Researcher: An aspartate juts from a loop at the binding site of our target, a helix-turn-helix domain-containing protein from Actinomycetes.

The target sequence is: MNPDAERFTTLTLDEVAALPAVVDLMTAARALGIGRTTAYGLARNDDFPCPLLRVGGEYRVPTTGLLRALGIDPSIR

The starting nanobody is: EVQLLESGGGEVQPGGSLRLSCAASGFTVSDYDMHWYRQAPGKQREWVSTIRRLGFTVYASSVKGRFTISRDNAKNTLYLQMSSLRAEDTAVYYCAKNDGGDDVDDDNLYWGQGTLVTVKP

In silico complex, binder last:
């Protein structure tokens, strides 16, 4: 297996644990392992895996909800 | 050559269960993020679930708690266990593989041919 493929597809567990309290939609999408088109479609259709906020025309994703969607206890940050 | 072959679709009553399978060849399933998508008649294809290479699973909110994605590395096969099925789950279900590139854009996915799931009203 090409080790470089691992760096390009997802955030690592350590990177997820180090996320700020709120992230943009694409950072959340990388953590979830989904692409841009999927992430924006889910957001528009209210089907995103975790809570979203709309701030100034941008989507913002609270990391607590993102970690729960991944099955990670948010308290371990 | 990458190939994905879905099976397990069929007709089921509301509240019923089905398990979909996606037999993969040309790559090792556990080396990639793997996905299920679905397309209902007259609608765009929509994401259902992902199992990340490292084993984390995520679900669209409409299916969470009812669907379970998994894989069997010995059989090189991806699964979607569906339960508590509803009429709105009627669709052709596709498995999909990331290409392993730097861009997580959905345009870089490999797709299977699909398997039809019909939940009778």

How do they meet?

Modeller: All structures and outcomes here are computed, so any verdict on binding is a prediction from a modelled interface. Numbering runs sequentially along each chain, without an antibody scheme. That aspartate, target D47, hydrogen-bonds with binder S61 and S62 and lies near the like-charged binder E46. Also in the framework, Y37 hydrogen-bonds to target T38, and W47 rests against target I34, T38, L42 and P49. CDR2 covers target L32, G33, L70 and I72, while CDR3 reaches target T9, G35, T37 and T38.

Researcher: What happens with R52->E/D106->Q?

Modeller: The design scores far below the start, which remains the current lead. R52 in CDR2 hydrogen-bonds to the backbone of target A31, and D106 in CDR3 bonds to both backbone and side chain of target T38. The variant has no reliable pose. Glutamate cannot donate to a carbonyl as arginine does, and glutamine lacks aspartate's charge, so either mutation could be responsible.

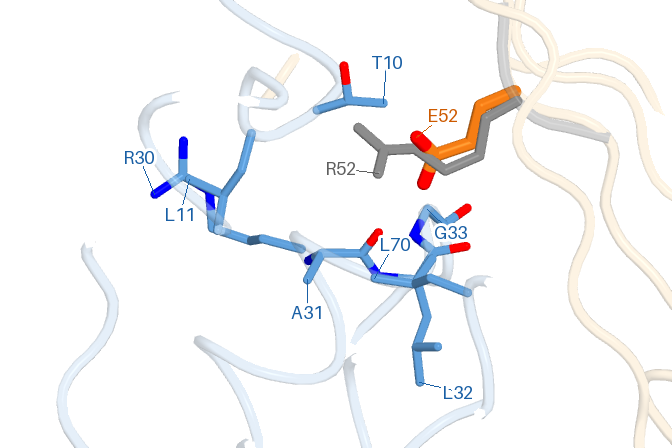
R52->E is overlaid on the earlier pose near target A31, L32 and G33, with the old side chain gray, the new one orange and target residues blue. In every panel, a dashed line is a polar contact in that particular model; some don't hold up in repeat predictions, and the text doesn't count them.

Researcher: And T57->A/Y59->R, both in CDR2?

Modeller: The modelled interface improves, and this becomes the current lead. Y59 only grazes target P49, whereas R59 hydrogen-bonds to the backbone of target A69. Position 57 stays marginal with either side chain. Arginine's long reach to a carbonyl is the likelier explanation, though the mutations arrive together.

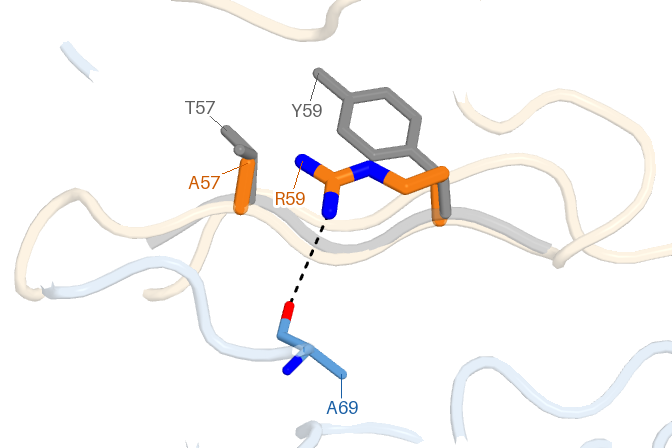
T57->A/Y59->R is shown beside target A69.

Researcher: How does R59->Y/V104->I compare?

Modeller: It scores below the current lead. Tyrosine gives up the bond to target A69. In CDR3, V104 nestles against target T10 and G33 through G35, while I104 here leans on target F8 instead. Either change could contribute.

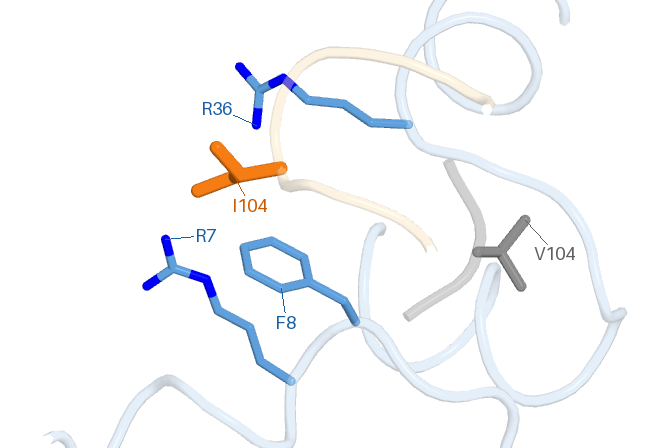
V104->I is shown near target R7, F8 and R36, with the old binder laid onto the new pose.

Researcher: What about V58->I/D106->K?

Modeller: That pair is predicted to be very harmful, and the binder cannot be placed with confidence. V58 in CDR2 fits against target L32 and L70. D106 hydrogen-bonds to the backbone of target G35, T37 and T38, at the start of a helix, where exposed amides typically welcome a negative charge. Lysine probably suits that spot poorly, although extra bulk at 58 may also matter.

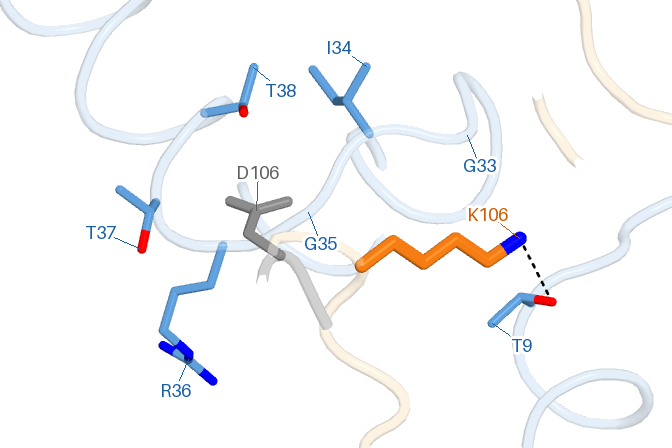
D106->K is shown with target G35, R36, T37 and T38.

Researcher: Where does R59->Y/V104->H land?

Modeller: Below the current lead. The bond to target A69 disappears again, and H104 merely brushes target I34, G35 and R36. A polar ring may fit this loop less well than valine, but its effect cannot be separated from the loss of arginine.

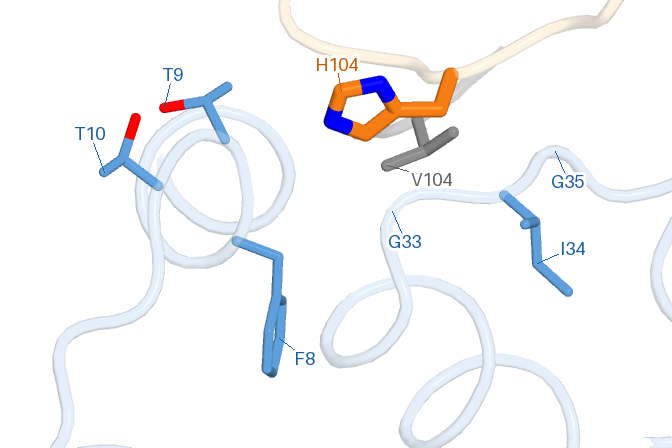
V104->H is shown among target T10, G33, I34 and G35.

Researcher: Take D33->Y/N98->Y, in CDR1 and CDR3.

Modeller: The modelled interface deteriorates sharply. Binder D33 hardly reaches target G33, and N98 has no stable contact. Y33 gains a bond to the backbone of target F8 and lies against target F8, T9 and G33, while Y98 bonds to the backbone of target G35. However, binder R52 trades its bond to target A31 for one to L70, and binder F56 leaves target I72. The bulky rings seem to make their contacts at the expense of CDR2.

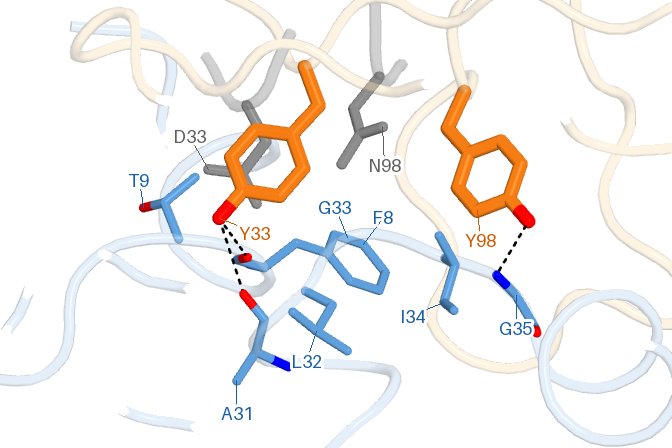
D33->Y/N98->Y is shown with target F8, T9, G33 and G35.

Researcher: What does R53->Y/V104->P do?

Modeller: It scores far below the current lead, with no dependable pose. R53 in CDR2 has no lasting contact in the lead, whereas V104 lies along the target loop around I34. Proline restricts the backbone and removes its amide hydrogen, which could disrupt that fit, but the tyrosine may share the blame.

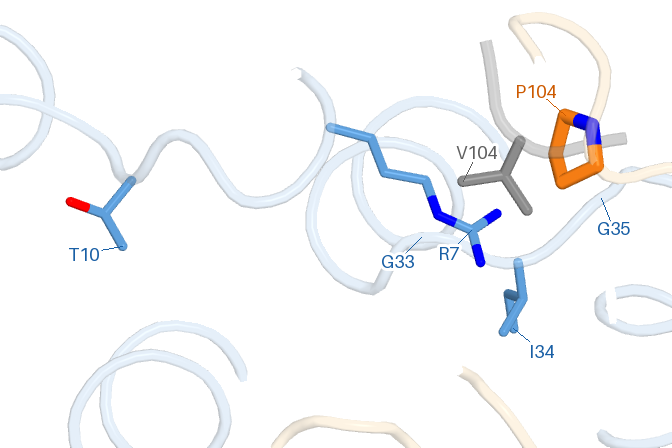
V104->P is shown near target T10, G33, I34 and G35.

Researcher: And D33->H/R59->Q?

Modeller: This is predicted to be harmful. H33 sits more closely against target G33 than aspartate does, but Q59 only skims target P49, losing the bond to target A69, and binder F56 loses target I72. Glutamine can donate hydrogen bonds, yet may be too short to replace arginine here.

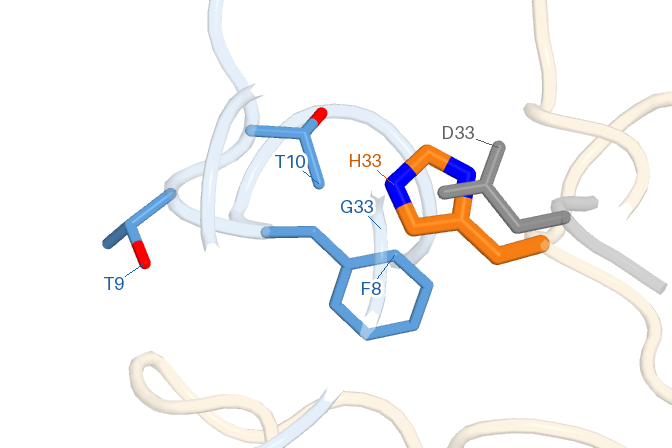
D33->H is shown with target F8, T9, T10 and G33.

Researcher: How does D33->N/V104->I fare?

Modeller: It scores above the current lead and takes its place. N33 hydrogen-bonds to target T10. I104 pairs its backbone with those of target F8 and G35 and adds packing against target F8 and R30, although binder R52 slips off target G33. Isoleucine also appears in a poorer design, so the gain may depend on its context or on the neutral asparagine.

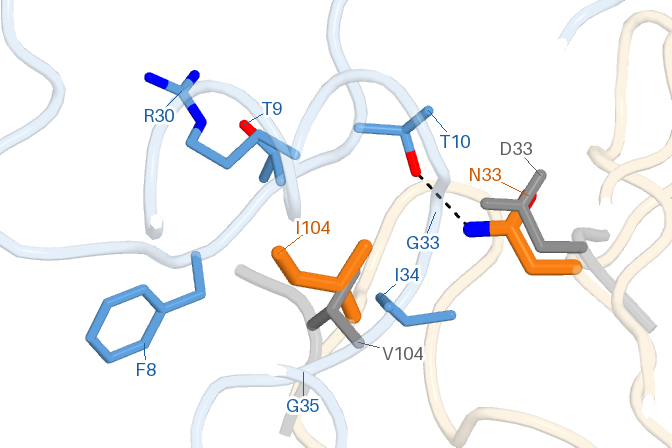
D33->N/V104->I is shown among target F8, T10, R30 and G35.

Researcher: What about D31->S/L54->E?

Modeller: The modelled interface improves greatly, and both mutations join the current lead. The contacts do not explain it: neither position 31 in CDR1 nor 54 in CDR2 steadily touches the target before or after, and binder N33 even loses its bond to target T10.

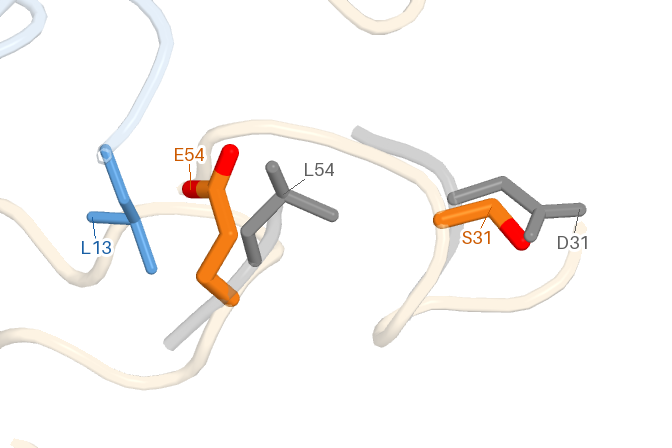
D31->S/L54->E is shown with target L13.

Researcher: What comes of A57->T/D103->S?

Modeller: It is predicted to be harmless but no help, so the current lead stands. Either residue at 57 just grazes target A69 and L70. In CDR3, D103 brushes target F8, and S103 brushes target F8 and T9. Such peripheral positions plausibly tolerate small substitutions.

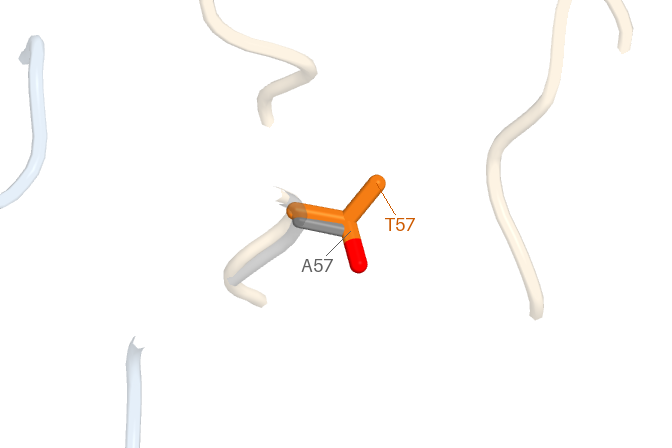
A57->T is shown with no target residue close enough to draw.

Researcher: And R52->V/D103->I?

Modeller: That design scores far below the current lead and has no trustworthy pose. In the lead, R52 lies against target T10, L32 and G33 and hydrogen-bonds to the backbone of target L11 and A31. Valine has neither the reach nor the donors. Since D103 is peripheral, losing arginine is the likelier cause.

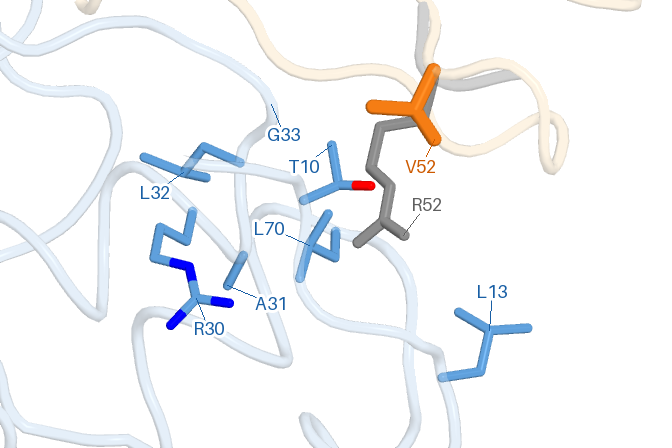
R52->V is overlaid on the earlier pose near target T10, A31, L32 and G33.

Researcher: How about E54->D/I104->V?

Modeller: It scores about level with the current lead and is not kept. D54 comes just within reach of target L13. V104 retains the backbone bonds to target F8 and G35 and most of isoleucine's packing, while binder N33 and D102 gain bonds to target T10. Either branched side chain appears adequate at 104.

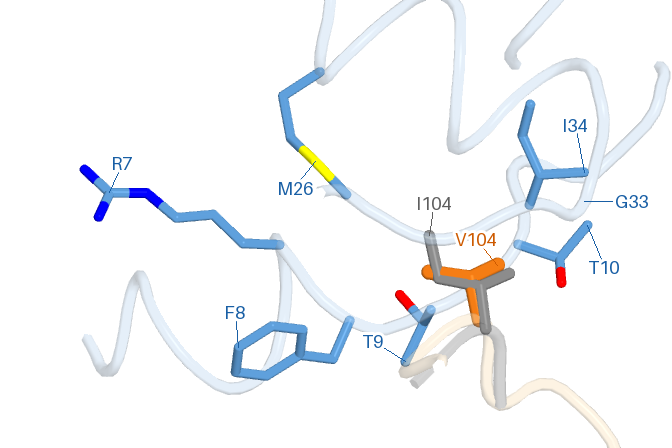
I104->V is shown among target F8, T9, T10, G33 and I34.

Researcher: What does E54->D/D107->Q give?

Modeller: Essentially no change, so the current lead stays. D54 again grazes target L13. In CDR3, Q107 turns aspartate's faint contact with target T37 into a hydrogen bond, and binder N33 bonds to target T10. Such bonds may do little more than replace bonds to water.

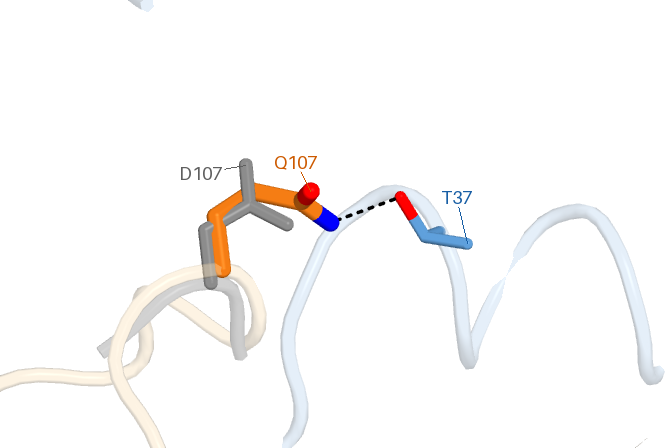
D107->Q is shown beside target T37.

Researcher: Consider R52->T/F56->Y.

Modeller: It is predicted to be very harmful, and no convincing pose emerges. Threonine is probably too short to bridge the backbone of target L11 and A31. F56 in CDR2 sits against target L13, L70 and I72, a hydrophobic patch where an added hydroxyl could carry its own cost.

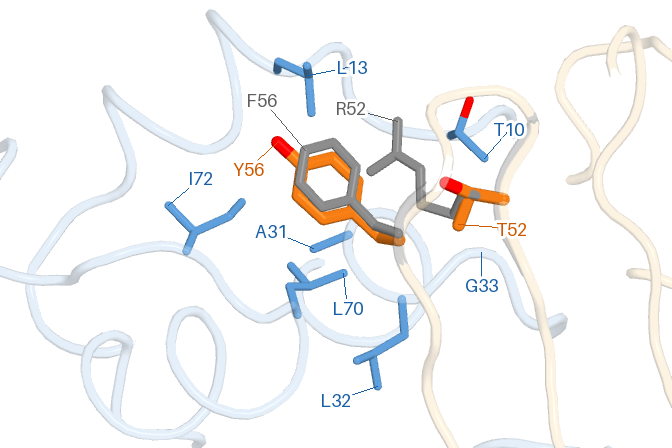
R52->T/F56->Y is overlaid on the earlier pose near target L13, A31, L70 and I72.

Researcher: And R52->N/R59->Y?

Modeller: The modelled interface deteriorates badly, and the pose shifts. N52 keeps contact with target T10 and the bond to A31, but loses target L11, L32 and G33. Y59 drops the bond to target A69. Binder F56 and V58 also lose target L13 and L70, respectively, and new contacts from binder N33 and T50 to target G33 do not compensate. Together, the arginines seem to hold CDR2 in register.

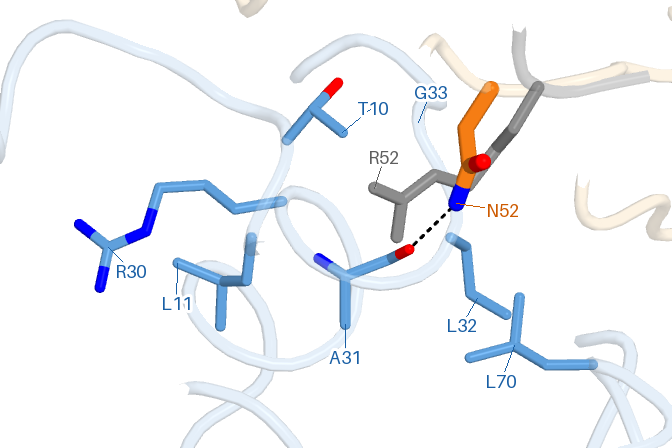
R52->N is shown with target T10, L11, A31, L32 and G33.

Researcher: Where does V58->M/R59->M come out?

Modeller: Far below the current lead. M58 touches target L32 and L70 just as valine does, while M59 loses the bond to target A69 and only skims target P49. Binder S61 gains packing against target D47. These contacts do not fully explain so large a drop, though flexible methionine may fit less neatly at 58.

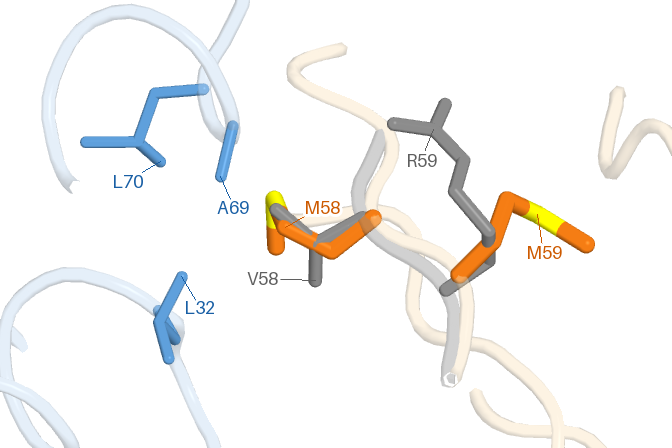
V58->M/R59->M is shown beside target L32, A69 and L70.

Researcher: What about R52->T/V58->M?

Modeller: That combination is predicted to be very harmful, leaving the placement uncertain. It removes the arginine that bonds to target L11 and A31 and lengthens the side chain facing target L32 and L70. Both mutations occur in other poor designs, but neither appears alone.

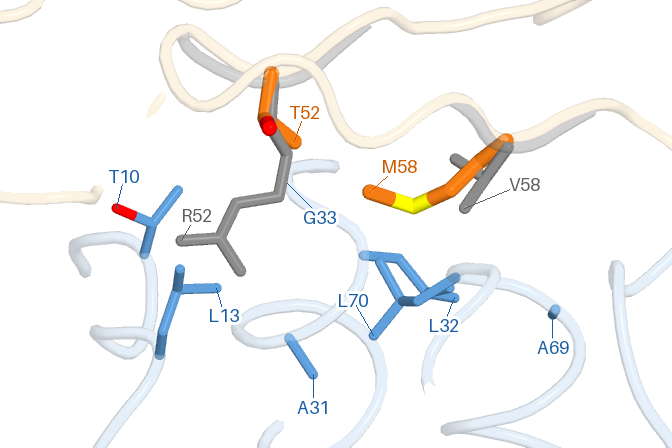
R52->T/V58->M is overlaid on the earlier pose near target T10, A31, L32 and L70.

Researcher: Which design ranks highest overall?

Modeller: The one carrying D31->S/D33->N/L54->E/T57->A/Y59->R/V104->I, which scores far above the start and has a confidently predicted interface.

Its sequence is: EVQLLESGGGEVQPGGSLRLSCAASGFTVSSYNMHWYRQAPGKQREWVSTIRREGFAVRASSVKGRFTISRDNAKNTLYLQMSSLRAEDTAVYYCAKNDGGDDIDDDNLYWGQGTLVTVKP

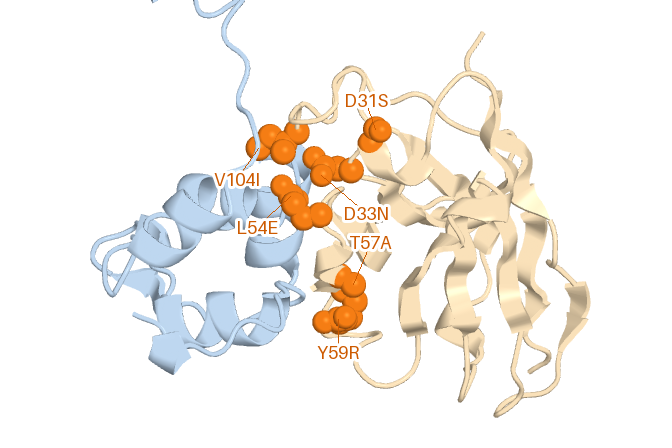
The whole final complex is shown with the target pale blue, the binder pale orange and side chains that differ from the start as orange spheres.

Researcher: So what does this target want from a binder?

Modeller: The predictions favor hydrogen bonds to its exposed backbone, although paired mutations make each assignment an inference. That means long donors at binder R52, for target L11 and A31, and at R59, for target A69, plus a short acidic D106 at the helix start around target T37 and T38. They favor isoleucine or valine at 104, with its backbone paired to target F8 and G35, and hydrophobic F56 and compact V58 around target L70. Framework Y37, W47, S61 and S62 hold target T38, P49 and D47, though no design varies them.

Binder S31 and E54 are favored together for no visible reason, and small changes at 57, 103 and 107 appear tolerated. The predictions argue against replacing either arginine or D106, enlarging V58, putting proline or histidine at 104, or adding rings at 33 and 98, where new contacts accompany a disturbed CDR2.